A tryptophan on a β-strand, accompanied by a second one on a helix, marks this site on the target, an N-acetyltransferase domain-containing protein. Charged side chains and several loop residues complete the surface. The binder is a helical minibinder of 76 residues that meets the site mainly through its second helix. Nothing here was measured at the bench: every structure and outcome comes from computational prediction.

The target sequence, which may be a single domain of the protein, is: MTLSLREIDSHNYEDVCDLELQPEQVGFLASNTWTLVEAAYNSGYHARAIYLSDQLVGLVMWVQETPERISIWRFMIDCNYQQQGLGRHALSMVIEEIKQVPDLNEIEICYSPKNSVAQRFFASLGFIETGMDVHDEDMLAVILL

The starting binder is: SEIEQVEEQAAALRPVLKFYADRFREAKAAGDTETVAEIKARRRSYRPLHRKLLALKEKGKLSPEAQAVLDLLNSF

Predicted starting complex, target first:
Amino acid sequence: MTLSLREIDSHNYEDVCDLELQPEQVGFLASNTWTLVEAAYNSGYHARAIYLSDQLVGLVMWVQETPERISIWRFMIDCNYQQQGLGRHALSMVIEEIKQVPDLNEIEICYSPKNSVAQRFFASLGFIETGMDVHDEDMLAVILL
Amino acid sequence: SEIEQVEEQAAALRPVLKFYADRFREAKAAGDTETVAEIKARRRSYRPLHRKLLALKEKGKLSPEAQAVLDLLNSF
Repeated sequence: MTLSLREIDSHNYEDVCDLELQPEQVGFLASNTWTLVEAAYNSGYHARAIYLSDQLVGLVMWVQETPERISIWRFMIDCNYQQQGLGRHALSMVIEEIKQVPDLNEIEICYSPKNSVAQRFFASLGFIETGMDVHDEDMLAVILL
Repeated sequence: SEIEQVEEQAAALRPVLKFYADRFREAKAAGDTETVAEIKARRRSYRPLHRKLLALKEKGKLSPEAQAVLDLLNSF
């Protein structure tokens, strides 16, 4: 099985919008539809569909926040396609593509400090916590480059 | 200049940020947790501007107009 990151276009955007979170996650994330709207109207926003072979399984968006920082603002795998290691492999591919951008100092992500599963997941990918956000609600973590 | 660019961005976004701040206050008062969550999710889109305004404030270079925008960003 081969993971790939693909462009979102007229052939797949409806399916991307229909990807499902688990019910307990729905109130905590912007919709995939809104993510696509943001990417369509803001330069430096890079949205990609995640495919396992020819099957759409997820969505990622990262943002060139400054010349030195890229932030990953959305990462989800459809609840029907969650398998051991799929999310980690997909996010590793995203990190490797981001590393090709010249002159970056860091890749940043955020998550709820109460979500120990997310904390361990991002730590396993090399993210190191740097502190809480300006609203004191989300933990920020970075990979230093 | 970088300061002028930040000021222009802040001024351009002020009406949208006021809309979200007002809607957030109304949604919280009404107990509309879905709208509150949707608006909180938008914080991420404005975090780059928020960080730039905080940096200007720390340097003592934040104009009254930019301070008003920072206050809106802090409110939701």

Each candidate is made from the incumbent, the best design so far, and compared with it. All substitutions are in the binder.

What happens when K40Y and A41L are made together in helix 2? The pair is predicted to be deleterious. In the starting design, K40 forms a salt bridge with the target's E137, while A41 has no consistent partner. Tyrosine removes the positive charge and leucine adds bulk next door. The candidate cannot be placed reliably on the target, and either change could be responsible, so the starting design stays.

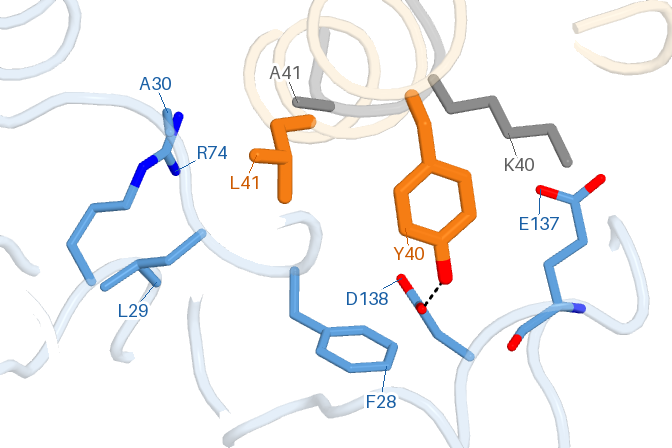
K40Y and A41L near the target's F28, L29, A30 and E137, with old side chains in gray, new ones in orange and target residues in blue. The close-ups each come from a single predicted structure, whose polar contacts are dashed; only those that persist from model to model count as bonds in the text.

How does R44A fare, one turn farther along the helix? It underperforms in silico and is set aside. R44 hydrogen-bonds to the backbone of the target's W73 and rests against that residue. Alanine has neither the reach nor the side-chain donors for this, which probably explains why the model finds no dependable binding arrangement.

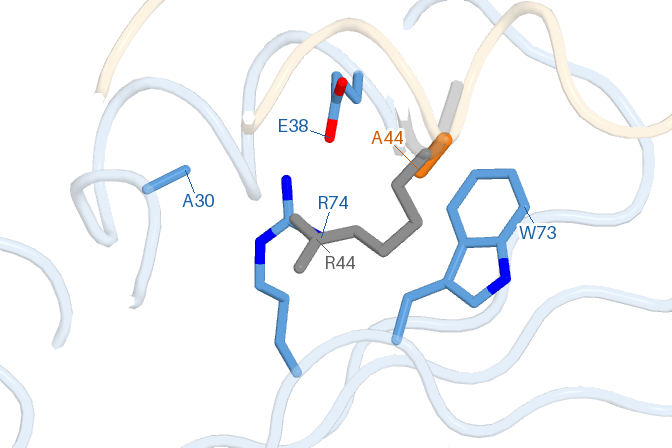
R44A with the target's A30, E38, W73 and R74.

What follows from R47I in helix 2 with N74Q in helix 3? The combination is predicted to be neutral. R47 only grazes the target's E65, W73, E108, C110 and L140, whereas I47 settles against V134 as the binder shifts position. N74 brushes the target's H135, and Q74 keeps no regular contact. The new hydrophobic contact may simply offset the faint ones lost. The starting design remains the incumbent.

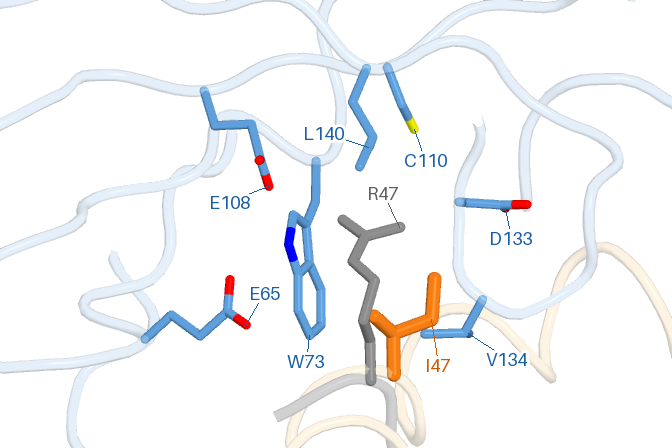
R47I among the target's E65, W73, E108, C110, V134 and L140.

Can lysine stand in for arginine in R51K? The calculation disfavors the substitution. R51, in helix 2, bridges to the target's E65 and E108, despite lying near the like charge of R69. Lysine keeps the charge, but its shorter side chain ends in a compact amine, less able than a broad guanidinium group to span neighboring carboxylates. That may be why the modelled complex becomes uncertain, and R51 is kept.

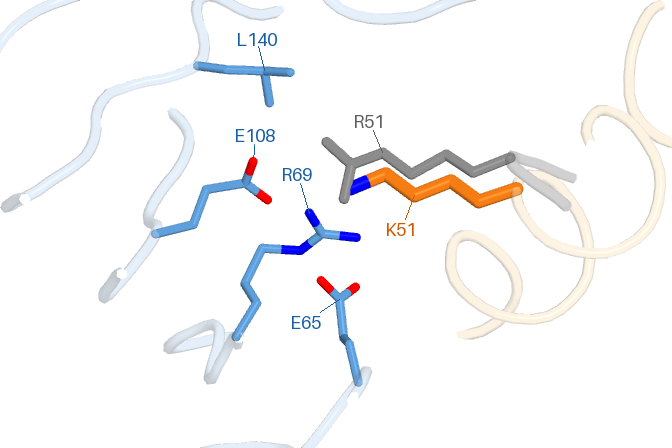
R51K with the target's E65, R69, E108 and L140.

What is the effect of pairing K40R with L73E in helix 3? This candidate underperforms in silico and is dropped. Arginine could in principle preserve the salt bridge from K40 to the target's E137. The binder's L73 hydrogen-bonds to the target's H135 through its backbone, which glutamate also has. The old contacts therefore do not explain why the docking becomes unreliable, and neither substitution can be singled out.

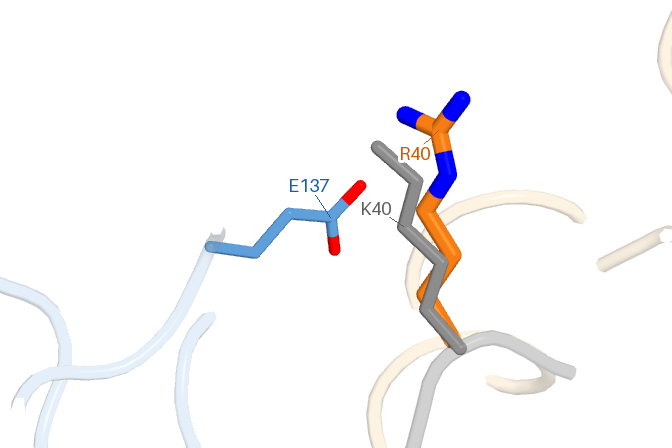
K40R beside the target's E137.

And K40S, made alone? It is predicted to be deleterious. Serine is short and uncharged, so it cannot reproduce the salt bridge with the target's E137, and no trustworthy binding position emerges. With only one residue changed, this is direct evidence that the model values the lysine, plausibly for both charge and length. The incumbent holds.

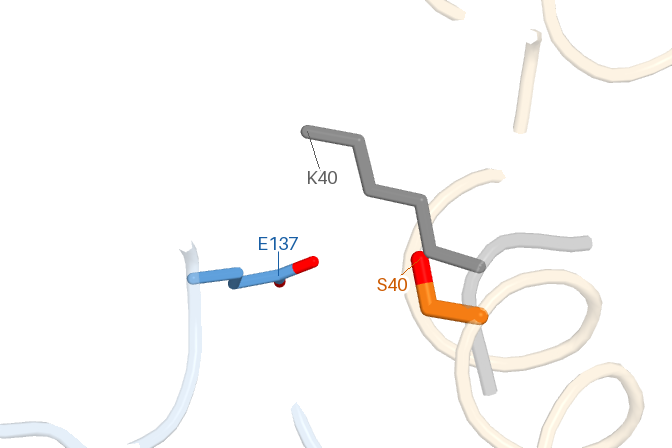
K40S beside the target's E137.

What does serine do elsewhere in helix 2, in R43S? It outperforms the incumbent in silico by a wide margin. R43 lies against the target's H135 and forms a salt bridge with E137, while S43 has no lasting contact at all. The binder repositions, however: its A37 now meets the target's G27, and its R44 leans on F28 and hydrogen-bonds to that residue's backbone. The long arginine may have been holding the helix away from a better fit, so even a salt bridge can be worth giving up. This candidate becomes the incumbent.

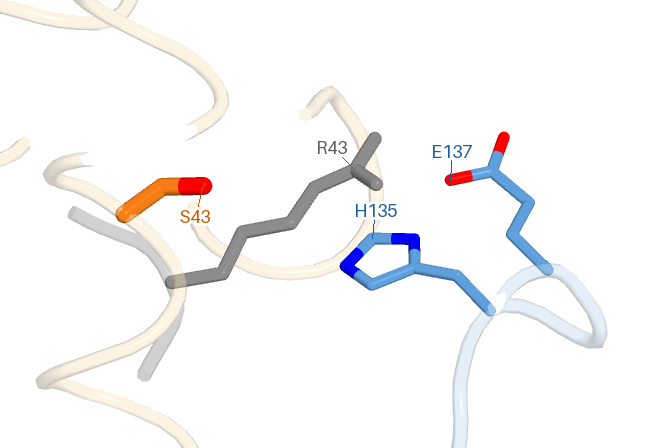
R43S with the target's H135 and E137.

How do R42F and L73F fare on this new background? They are strongly disfavored by the calculation. R42, in helix 2, lies against the target's W34, and the backbone of the binder's L73 bonds to H135. Phenylalanine might stack on a tryptophan, but it lacks the charge that can draw arginine to an aromatic face. The model loses confidence in the complex, though the fault could lie at either position. Neither change is retained.

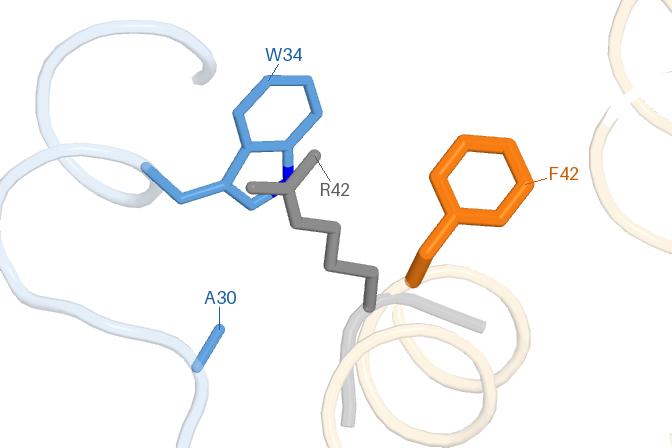
R42F, laid onto the earlier design's pose, with the target's A30 and W34.

What comes of exchanging one ring for another in H50Y? The substitution is predicted to be highly deleterious. H50, in helix 2, nestles against V134 and H135 in a target loop. Tyrosine is longer and carries its polar group in a different place, so it may not fit the space that the imidazole occupies. The candidate has no well-defined placement, and histidine stays.

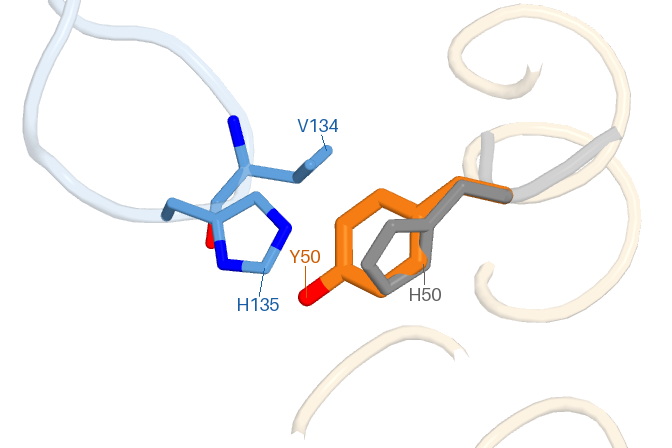
H50Y, laid onto the earlier design's pose, with the target's V134 and H135.

What about the adjacent substitutions A41P and R42K? Together they underperform badly in silico and are discarded. In the incumbent, A41 sits against the target's L29 and A30, with R42 on W34. Proline lacks a backbone amide hydrogen and tends to disrupt a helix, while lysine gives up arginine's flat end group. Either could account for the model's failure to settle on a bound structure.

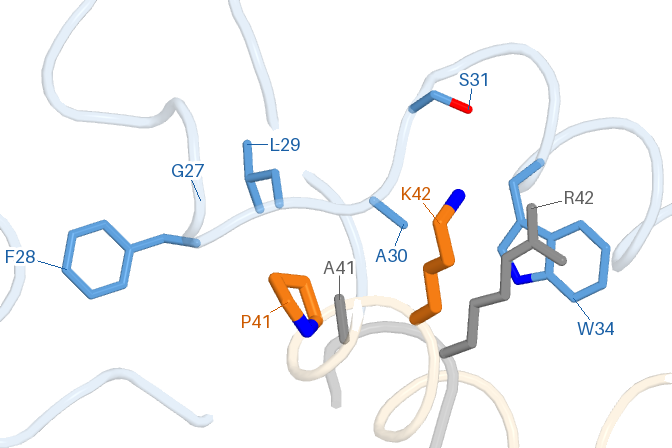
A41P and R42K near the target's F28, L29, A30 and W34.

What happens at the binder's C-terminus with N74F and F76Y? The pair is predicted to be beneficial. N74, in helix 3, only skims the target's H135, and F74 skims both V134 and H135. In the terminal loop, Y76 touches H135 as lightly as F76 does. Farther away, the binder's S45 gains a hydrogen bond to the target's R74. A small adjustment across the interface may be involved, but the faint local contacts do not explain the gain, and neither substitution can claim it alone. Both are carried into the new incumbent.

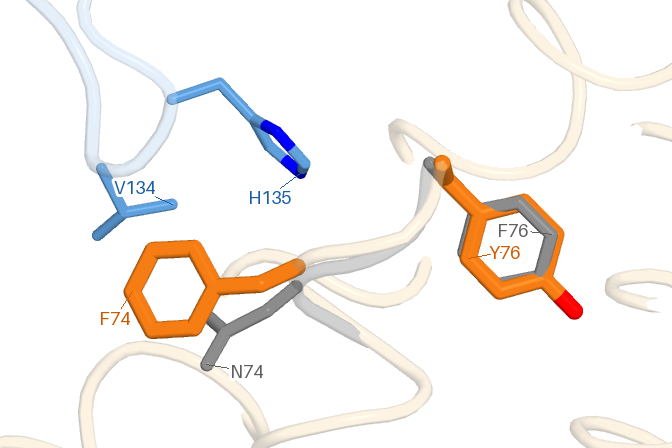
N74F and F76Y with the target's V134 and H135.

How does R42K fare when combined with the reversion Y76F? The calculation disfavors this candidate heavily. Position 76 has only a glancing contact with the target's H135, and phenylalanine is tolerated there in earlier incumbents. Suspicion thus falls mainly on lysine, which may cover the target's W34 less well than arginine, although the pairing prevents a firm conclusion. The predicted placement is unreliable and the incumbent stands.

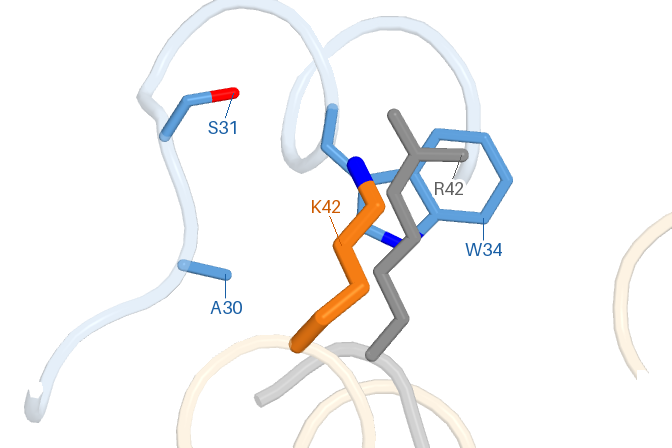
R42K with the target's A30, S31 and W34.

What does reversing a charge with K40E do? It is predicted to be severely deleterious. K40 still pairs with the target's E137, and glutamate would turn that attraction into repulsion. No credible complex results, so the lysine stays. This agrees with the serine result, although the candidate containing K40R leaves it unsettled whether any positive residue would serve.

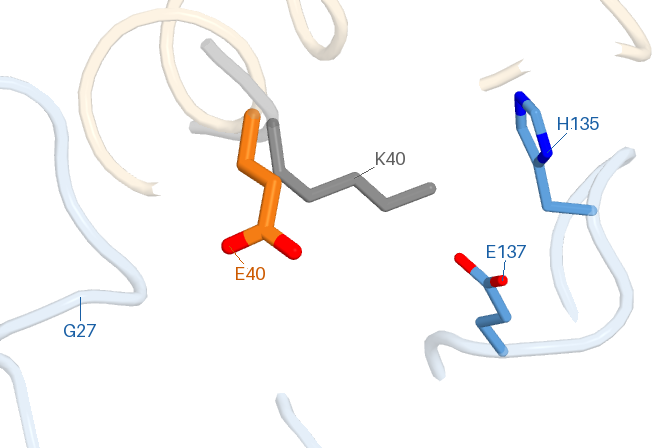
K40E, laid onto the earlier design's pose, with the target's G27, H135 and E137.

Can an aromatic residue serve in R44Y? This candidate falls far short of the incumbent in silico and is not kept. R44 now rests on the target's F28, hydrogen-bonds to its backbone and forms a salt bridge with D138. Tyrosine could offer packing and a hydroxyl, but no positive charge, and the model cannot position the binder with assurance. Together with the alanine result, this suggests that arginine's mix of reach, charge and hydrogen-bond donors matters more than size alone.

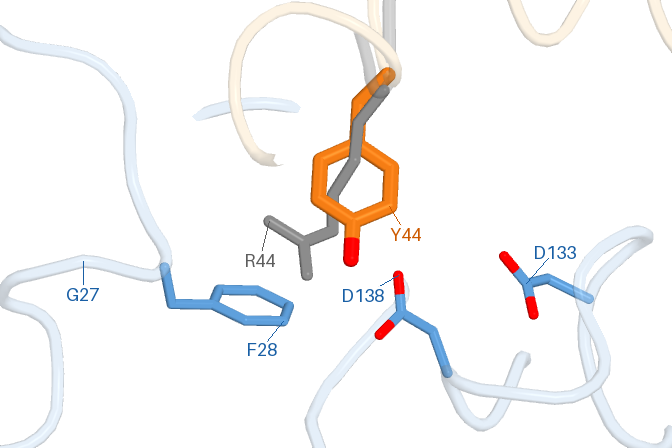
R44Y, laid onto the earlier design's pose, with the target's G27, F28, D133 and D138.

What results from R42A together with L54I, both in helix 2? The pair is strongly disfavored by the calculation. Alanine removes most of the side chain that covers the target's W34. Isoleucine remains hydrophobic, but branches closer to the backbone than L54 and may meet the target's V134 differently. The docking is again uncertain, with the separate contributions unknown, and both original residues remain.

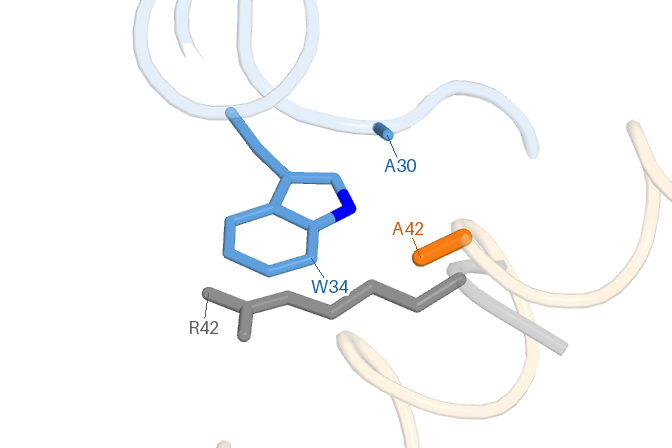
R42A with the target's A30 and W34.

How does R42L fare by itself? It is predicted to be highly deleterious. Leucine offers the target's W34 a hydrophobic surface, yet the model yields no convincing complex. This isolates position 42 and fits the paired candidates containing phenylalanine, lysine and alanine. A reasonable inference is that the site prefers arginine's long, flat, charged side chain, perhaps for a cation–π interaction with the tryptophan. The incumbent is unchanged.

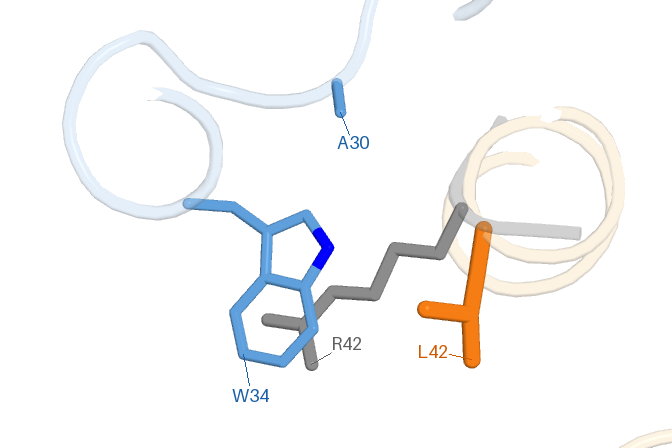
R42L, laid onto the earlier design's pose, with the target's A30 and W34.

The best design overall carries R43S, N74F and F76Y. It far outperforms the starting design in silico, and its interface is predicted with confidence.

Its sequence is: SEIEQVEEQAAALRPVLKFYADRFREAKAAGDTETVAEIKARSRSYRPLHRKLLALKEKGKLSPEAQAVLDLLFSY

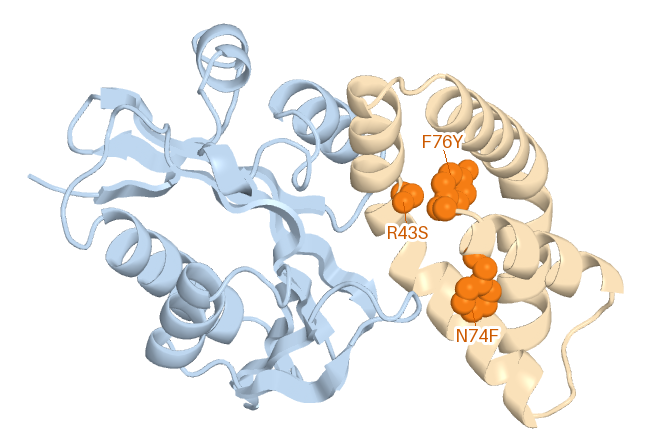
The whole final complex, with the target in pale blue, the binder in pale orange and the side chains that differ from the start as orange spheres.

For this target, the predictions favor a helix that presents particular positive side chains: K40 toward the target's E137, R42 against W34, R44 toward F28 and D138, and R51 toward E65 and E108. The binder's H50 suits the target's V134 and H135, and a small serine at binder position 43 appears to allow the preferred fit. Aromatic residues at binder positions 74 and 76 are favored as a pair, for reasons that remain unclear.

Other contacts support the final model without having been tested individually. The binder's A37 and A41 lie against the target's G27 and A30, its S45 hydrogen-bonds to E38 and R74, and its P48 rests on E65 and W73. R47, dispensable in the starting design when changed alongside N74, now meets the target's C110 and L140 and forms salt bridges with D133 and D138. L54 covers the target's V134, and the backbone of L73 bonds to H135.

The calculations argue against removing or reversing the charge at binder position 40, replacing the arginines at 42, 44 and 51, enlarging H50 to tyrosine, or keeping arginine at 43. Even lysine is disfavored at 51, so this target appears to ask for the right side-chain shape as well as the right charge.